Side-chain swaps in a nanobody against a Chryseobacterium Tox-PL-2 domain-containing protein

The binder covers a surface made mostly of loops on a Tox-PL-2 domain-containing protein from Chryseobacterium. A helical stretch bearing a tyrosine leads into a loop rich in glycine, proline and hydrophobic side chains, with a tryptophan and a glutamate nearby. All structures and binding effects described here are computed, not measured.

Target sequence: MPSSFKKIYQCKEFATELMTRMTGQGMKGEMVALKSDTGYIWSETLGRNISTNGDHVGVKVGNMIYDNMFPKGVPYNQWLYDLGVGFPKMQPPIVTPF

Starting nanobody (VHH) sequence: EVQLVESGGGLVQPGGSLRLSCAASGFTFSSYRMSWVRQAPGKGLEWIGVIYRGGHTSYNPSLKSLVTISRDNSKNTLYLQMNSLRAEDTATYYCARNTYRVSFNALGQLGIWGQGTTVTVSS

Predicted starting complex, target first:
Amino acid sequence: MPSSFKKIYQCKEFATELMTRMTGQGMKGEMVALKSDTGYIWSETLGRNISTNGDHVGVKVGNMIYDNMFPKGVPYNQWLYDLGVGFPKMQPPIVTPF
Amino acid sequence: EVQLVESGGGLVQPGGSLRLSCAASGFTFSSYRMSWVRQAPGKGLEWIGVIYRGGHTSYNPSLKSLVTISRDNSKNTLYLQMNSLRAEDTATYYCARNTYRVSFNALGQLGIWGQGTTVTVSS
């Protein structure tokens, strides 16, 4: 399978697993989904595309967000900046509480 | 003192090409994303694109076929190559330094601007 497909698959698996563990412990958070209409999401920090279908997801807890790329967490605003939120074709983030 | 100075504007015929430069001083150029913006006479600001610190670019989709942004960090210089120019590309062209703050539109990420250079596309 292409590595880009595995990364997309891994971001959903990571976020779902983290949400499941958190809800099992009574913890609350938010799923944050990004969608790029170009089909790509570039990470400046990593210097590469981290999505080649335009989808990405992370789990936000307070001011921190956790995804398969940064499983120890990064500040939410840095994550948004890094992934190009605000440039054309990047949809506004979709935030779903849990 | 932070300064951005654009150059290379002028008169060009339709179908022509032009390369604009933006000389940066007073800050660590390689540490910032940089953008080009234009404003046609009597119109609002139009963001052209951004170049990231490592050279990755993202463009306004309506302009991506006309333009190429590049940077030379050793010369503290940002470039805009424009090809196949049309009369509607007549505008003042500005370079701008992106901030580190998130904004939900491309123009809102811009902080320091140059004074602009004028490009006129006419027969």

Numbering is sequential along each chain and follows no antibody scheme. Target residues are labelled as such, and all others are the binder's.

At the start, Arg33 (CDR1) and Arg53 (CDR2) form salt bridges with target Glu44. Trp47, Val50 and Tyr52 gather around target Phe87, while CDR3 lies over target Tyr81 and the following loop. Each step modifies, and is compared with, the incumbent, the best design so far.

Step 1. T99I probably impairs binding. Thr99, in CDR3, hydrogen-bonds through its backbone to target Tyr81. Isoleucine keeps that backbone but replaces a hydroxyl with hydrocarbon bulk, which may fit poorly. The variant yields no reliable model of the complex, so the cause is uncertain.

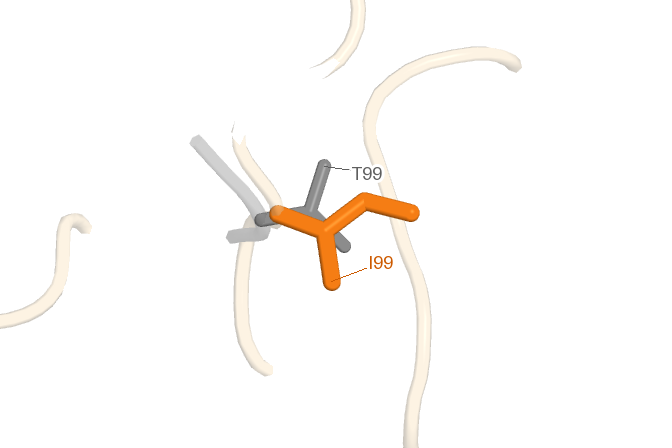
Close-up of T99I, with the old side chain gray and the new one orange; target residues, elsewhere blue, are too distant to be drawn. Dashes in these pictures mark polar contacts in a single prediction; a bond that most other predictions lack is treated as absent in the text.

Step 2. One would expect the variant with V50I and A106P to bind far more weakly than the incumbent. Val50 (CDR2) and Ala106 (CDR3) both rest against target Phe87, and Ala106 shares a backbone hydrogen bond with target Gly86. Proline restricts the backbone and lacks an amide hydrogen, while isoleucine could crowd the ring. The variant cannot be placed with confidence, and neither swap can be blamed alone.

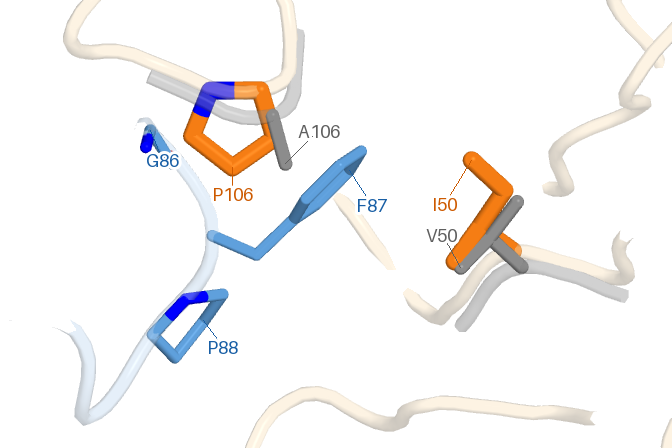
Close-up of V50I and A106P with target Gly86, Phe87 and Pro88.

Step 3. H56F looks neutral for predicted binding and is not kept. Histidine and phenylalanine at this CDR2 position both lie against target Trp42, suggesting that either flat ring serves. Elsewhere, Thr99 loses its hydrogen bond to target Tyr81.

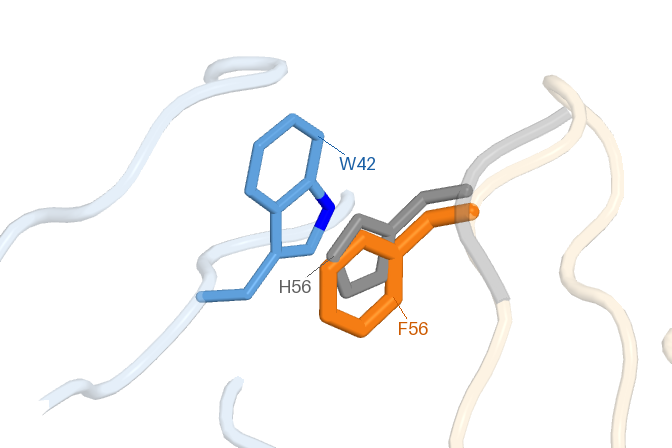
Close-up of H56F with target Trp42.

Step 4. Together, R33H and R53Y likely leave predicted binding neither tighter nor looser, and the incumbent stays. Both salt bridges to target Glu44 vanish, but His33 hydrogen-bonds to target Tyr81 and contacts target Phe87, and Tyr53 leans on the glutamate. The backbones of Gly54 and Gly55 now bond to target Glu44, and Asn98 replaces Thr99 in bonding to target Tyr81. This rearranged network may offset the lost charges and some lost packing by Pro61 and Val102.

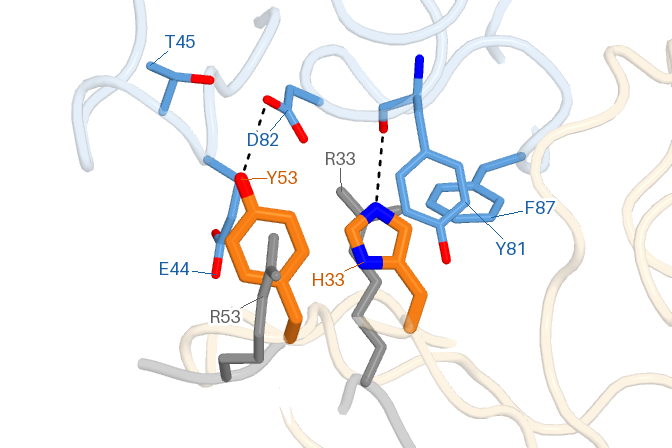
Close-up of R33H and R53Y with target Glu44, Thr45, Tyr81, Asp82 and Phe87.

Step 5. The R33Q variant is expected to bind much more weakly than the incumbent. Arg33 links two parts of the site, pairing with target Glu44 while lying against target Tyr81 and bonding to its backbone. Glutamine, shorter and uncharged, presumably cannot do both, and no dependable binding geometry emerges.

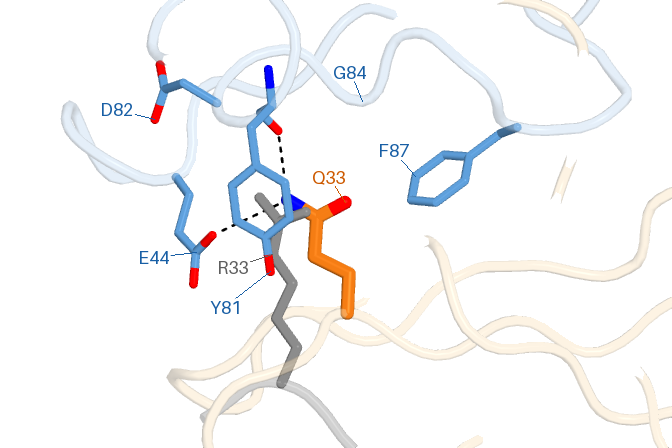
Close-up of R33Q with target Glu44, Tyr81, Asp82, Gly84 and Phe87.

Step 6. Predicted affinity after Y100D stands far below that of the incumbent. Tyr100, in CDR3, sits against target Tyr81. Aspartate removes the aromatic surface and brings a charge that is costly to bury. This is a plausible cause, although the variant's own contacts are unresolved.

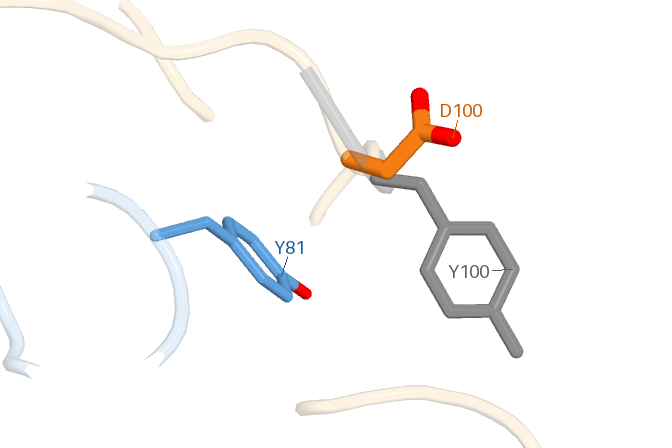
Close-up of Y100D with target Tyr81.

Step 7. R33D is predicted to impair binding severely. A short, negative side chain replaces the arginine that reaches target Glu44 and Tyr81. The modelled complex is unreliable, but repulsion from the glutamate could compound the lost contacts.

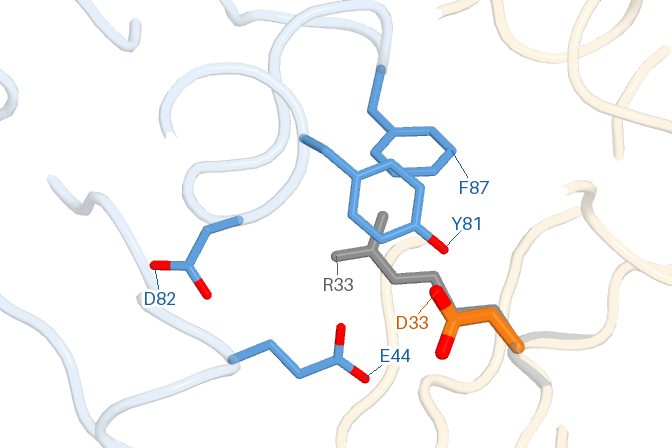
Close-up of R33D, laid onto the earlier design's pose, with target Glu44, Tyr81, Asp82 and Phe87.

Step 8. One would expect R53S to weaken binding. Arg53 holds target Glu44 by a salt bridge and a backbone hydrogen bond. Serine has no charge and little surface to offer instead, which may be why the variant finds no convincing position on the target.

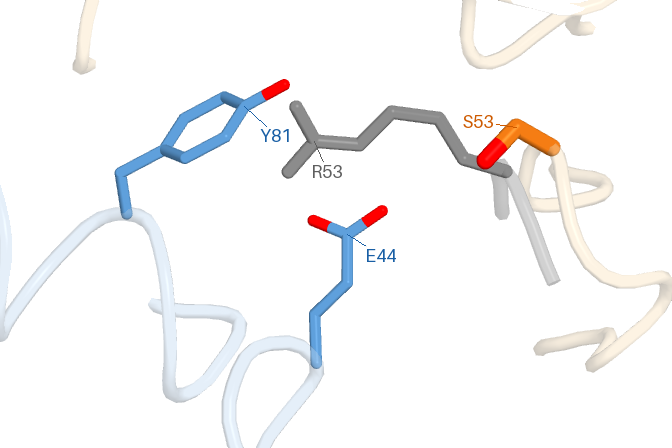
Close-up of R53S with target Glu44 and Tyr81.

Step 9. Q109I looks like a large improvement in predicted binding, and the variant becomes the incumbent. In CDR3, Gln109 contacts target Tyr81, whereas Ile109 settles against target Gly86 and Phe87. A branched hydrocarbon plausibly suits this nonpolar loop better than an amide. Other contacts shift too: Arg33 gains target Phe87, Trp47 trades that ring for target Lys89, Pro61 leaves target Pro88, and Arg53 loses its backbone hydrogen bond.

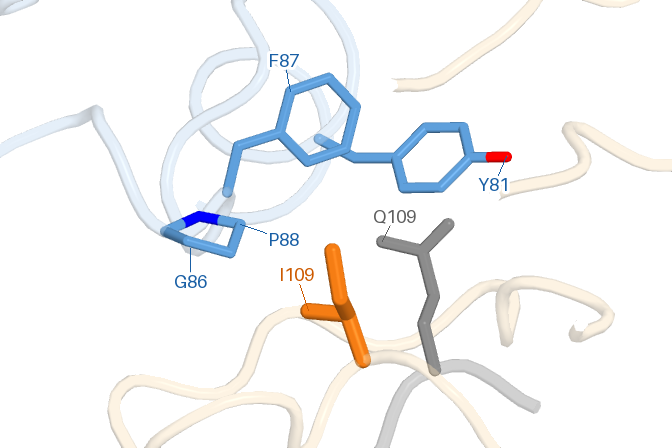
Close-up of Q109I with target Tyr81, Gly86, Phe87 and Pro88.

Step 10. R53M likely makes the nanobody a looser binder, by prediction. The salt bridge from Arg53 to target Glu44 gives way to a glancing contact. Methionine retains much of arginine's length, so the missing charge is the probable cause.

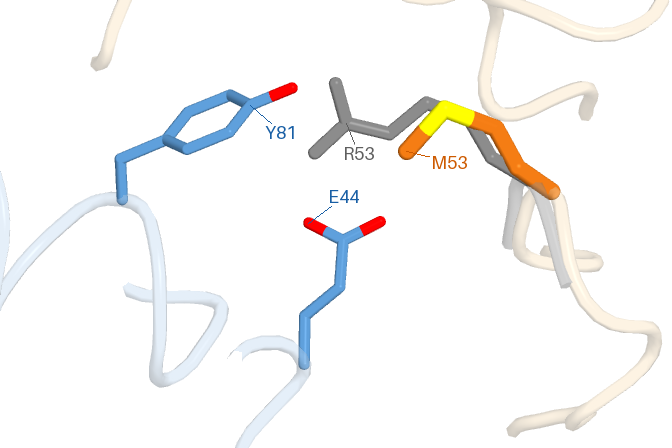
Close-up of R53M with target Glu44 and Tyr81.

Step 11. The L107V variant is expected to show much weaker binding than the incumbent. Leu107, in CDR3, only grazes target Pro88, and valine makes no lasting target contact, while Phe104 gains one with target Pro92. These small changes do not explain so large a loss.

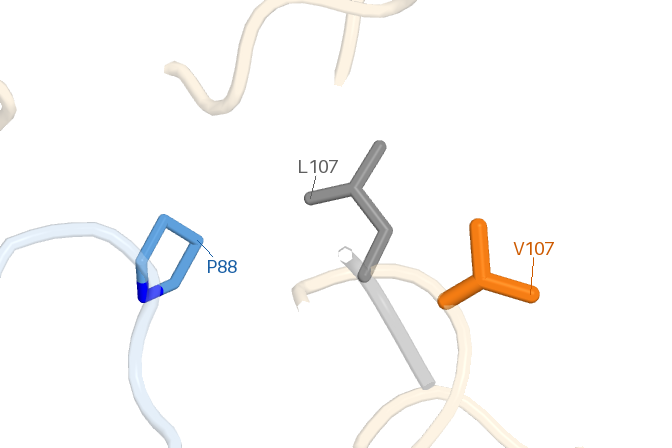
Close-up of L107V with target Pro88.

Step 12. Computed affinity after T99M falls far below that of the incumbent. By now Thr99 merely brushes target Tyr81, as does methionine, but the swap costs neighbouring Tyr100 its contact with that ring. Taken with step 1, this suggests that larger nonpolar residues here disturb the shape of CDR3.

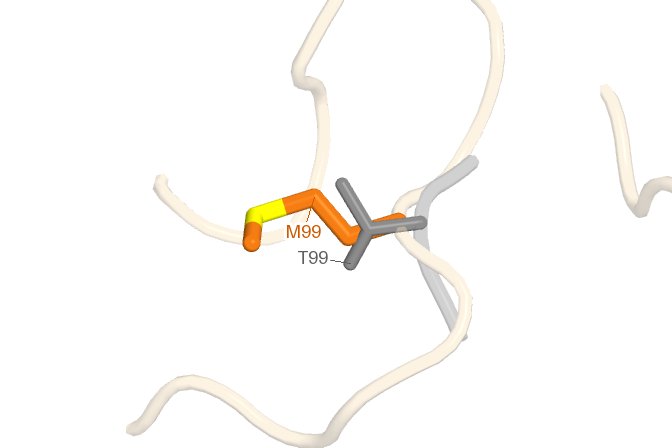
Close-up of T99M, with no target residue near enough to be drawn.

Step 13. R33Y probably impairs binding, and the predicted loss is large. Arg33 now touches target Phe87 as well as target Glu44 and Tyr81. Tyrosine offers packing surface, but its bulky neutral ring may be unable to reproduce the polar bonds. No trustworthy complex is obtained.

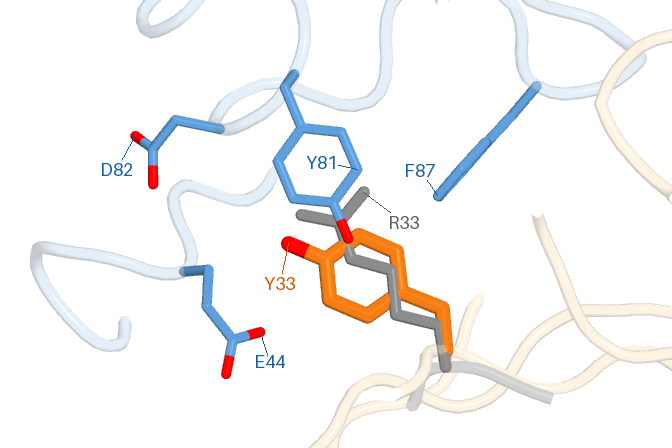
Close-up of R33Y with target Glu44, Tyr81, Asp82 and Phe87.

Step 14. One would expect the R33M variant to bind far less tightly than the incumbent. Methionine is flexible like arginine, yet can neither pair with target Glu44 nor donate a hydrogen bond to target Tyr81. The variant's placement is uncertain, but nonpolar reach alone seems insufficient.

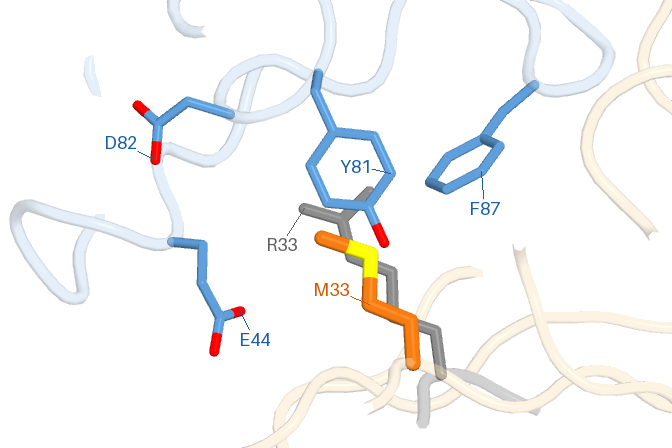
Close-up of R33M with target Glu44, Tyr81, Asp82 and Phe87.

Step 15. S58Y looks like a gain in modelled binding and is carried forward with Q109I. Ser58, in CDR2, scarcely reaches target Thr38, whereas tyrosine lies against target Phe87, probably burying more of that ring. Arg33 adds a hydrogen bond to target Tyr81, Trp47 returns to target Phe87, and Arg53 recovers its backbone bond. In exchange, Arg33, Trp47 and Ile109 release target Phe87, Lys89 and Gly86, respectively.

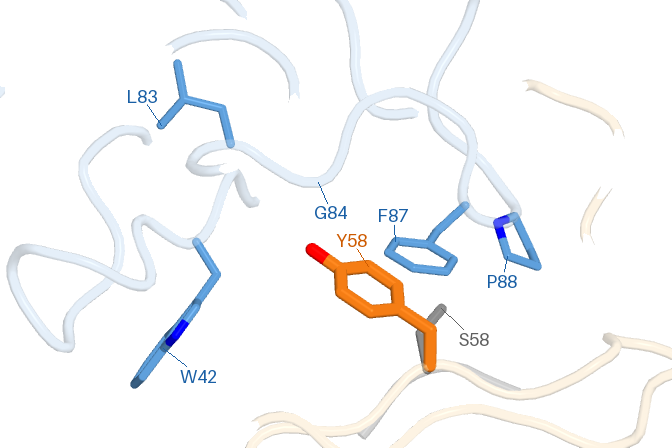
Close-up of S58Y, with the old binder laid onto the new pose, showing target Trp42, Leu83, Gly84, Phe87 and Pro88.

Step 16. R53Q is predicted to make the nanobody a much looser binder. Glutamine can form hydrogen bonds but cannot replace the salt bridge from Arg53 to target Glu44. No well-defined complex results, again suggesting that charge matters here.

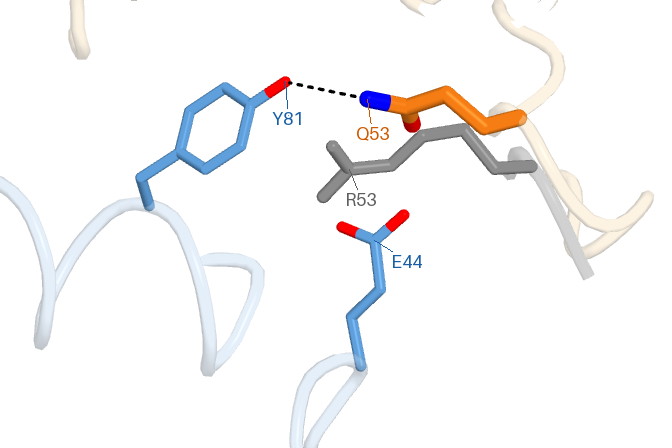
Close-up of R53Q with target Glu44 and Tyr81.

Step 17. The variant with Y52L and A106L is expected to bind more strongly than the incumbent, and both swaps are kept. Tyr52 contacts target Trp42, Glu44 and Phe87, of which leucine retains only the glutamate. Ala106 has by now no persistent contact, whereas Leu106 covers target Phe87 and Pro88. Arg53 also packs against target Glu44, and Ile109 leaves target Phe87. The new hydrophobic cover may drive the gain, but neither swap is tested alone.

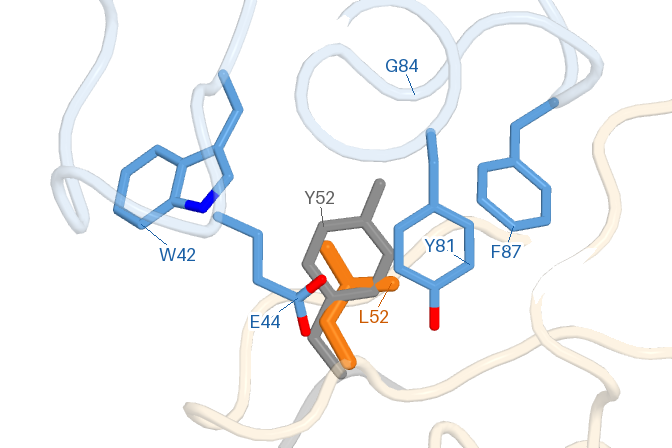
Close-up of Y52L with target Trp42, Glu44, Tyr81, Gly84 and Phe87.

Step 18. Predicted affinity after Y58D lies far below that of the incumbent. Asp58 still touches target Phe87 and adds a salt bridge to target Lys89, and Leu52 also reaches the ring. However, Leu106 loses target Phe87 and Pro88. The new charge pair apparently cannot repay the loss of aromatic and hydrophobic packing.

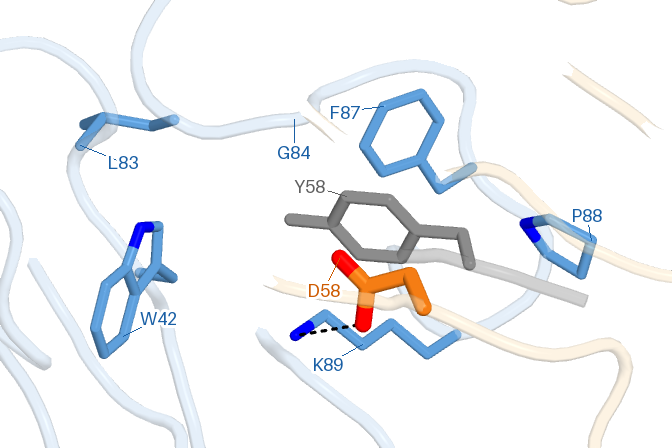
Close-up of Y58D with target Trp42, Leu83, Gly84, Phe87, Pro88 and Lys89.

The best design is that of step 17, carrying Y52L, S58Y, A106L and Q109I. Its interface is modelled with confidence, and it is predicted to bind far better than the starting nanobody.

Final sequence: EVQLVESGGGLVQPGGSLRLSCAASGFTFSSYRMSWVRQAPGKGLEWIGVILRGGHTYYNPSLKSLVTISRDNSKNTLYLQMNSLRAEDTATYYCARNTYRVSFNLLGILGIWGQGTTVTVSS

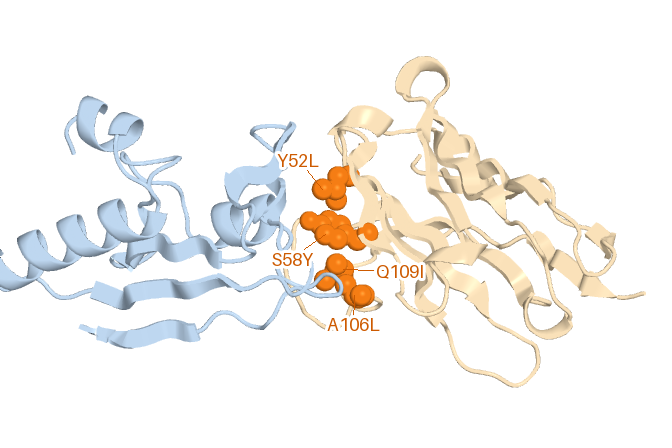
The final complex, with the target pale blue, the binder pale orange and side chains that differ from the start as orange spheres.

The predictions favor hydrophobic cover over target Phe87 and Pro88, supplied by Trp47, Val50, Pro61, an aromatic residue at 58, and leucine at 106, introduced together with Leu52. They prefer isoleucine to glutamine at 109, although its direct contacts do not persist. Tyr100 and Val102 provide aromatic and nonpolar packing at target Tyr81, Phe104 lies along the following loop, and either histidine or phenylalanine at 56 suits target Trp42.

At target Glu44, the predictions favor arginine at both 33 and 53: every single replacement tried is worse, and the His33 and Tyr53 pair only draws level. They disfavor aspartate in place of the rings at 58 and 100, larger nonpolar residues at 99, shortening Leu107 to valine, and combining Ile50 with Pro106.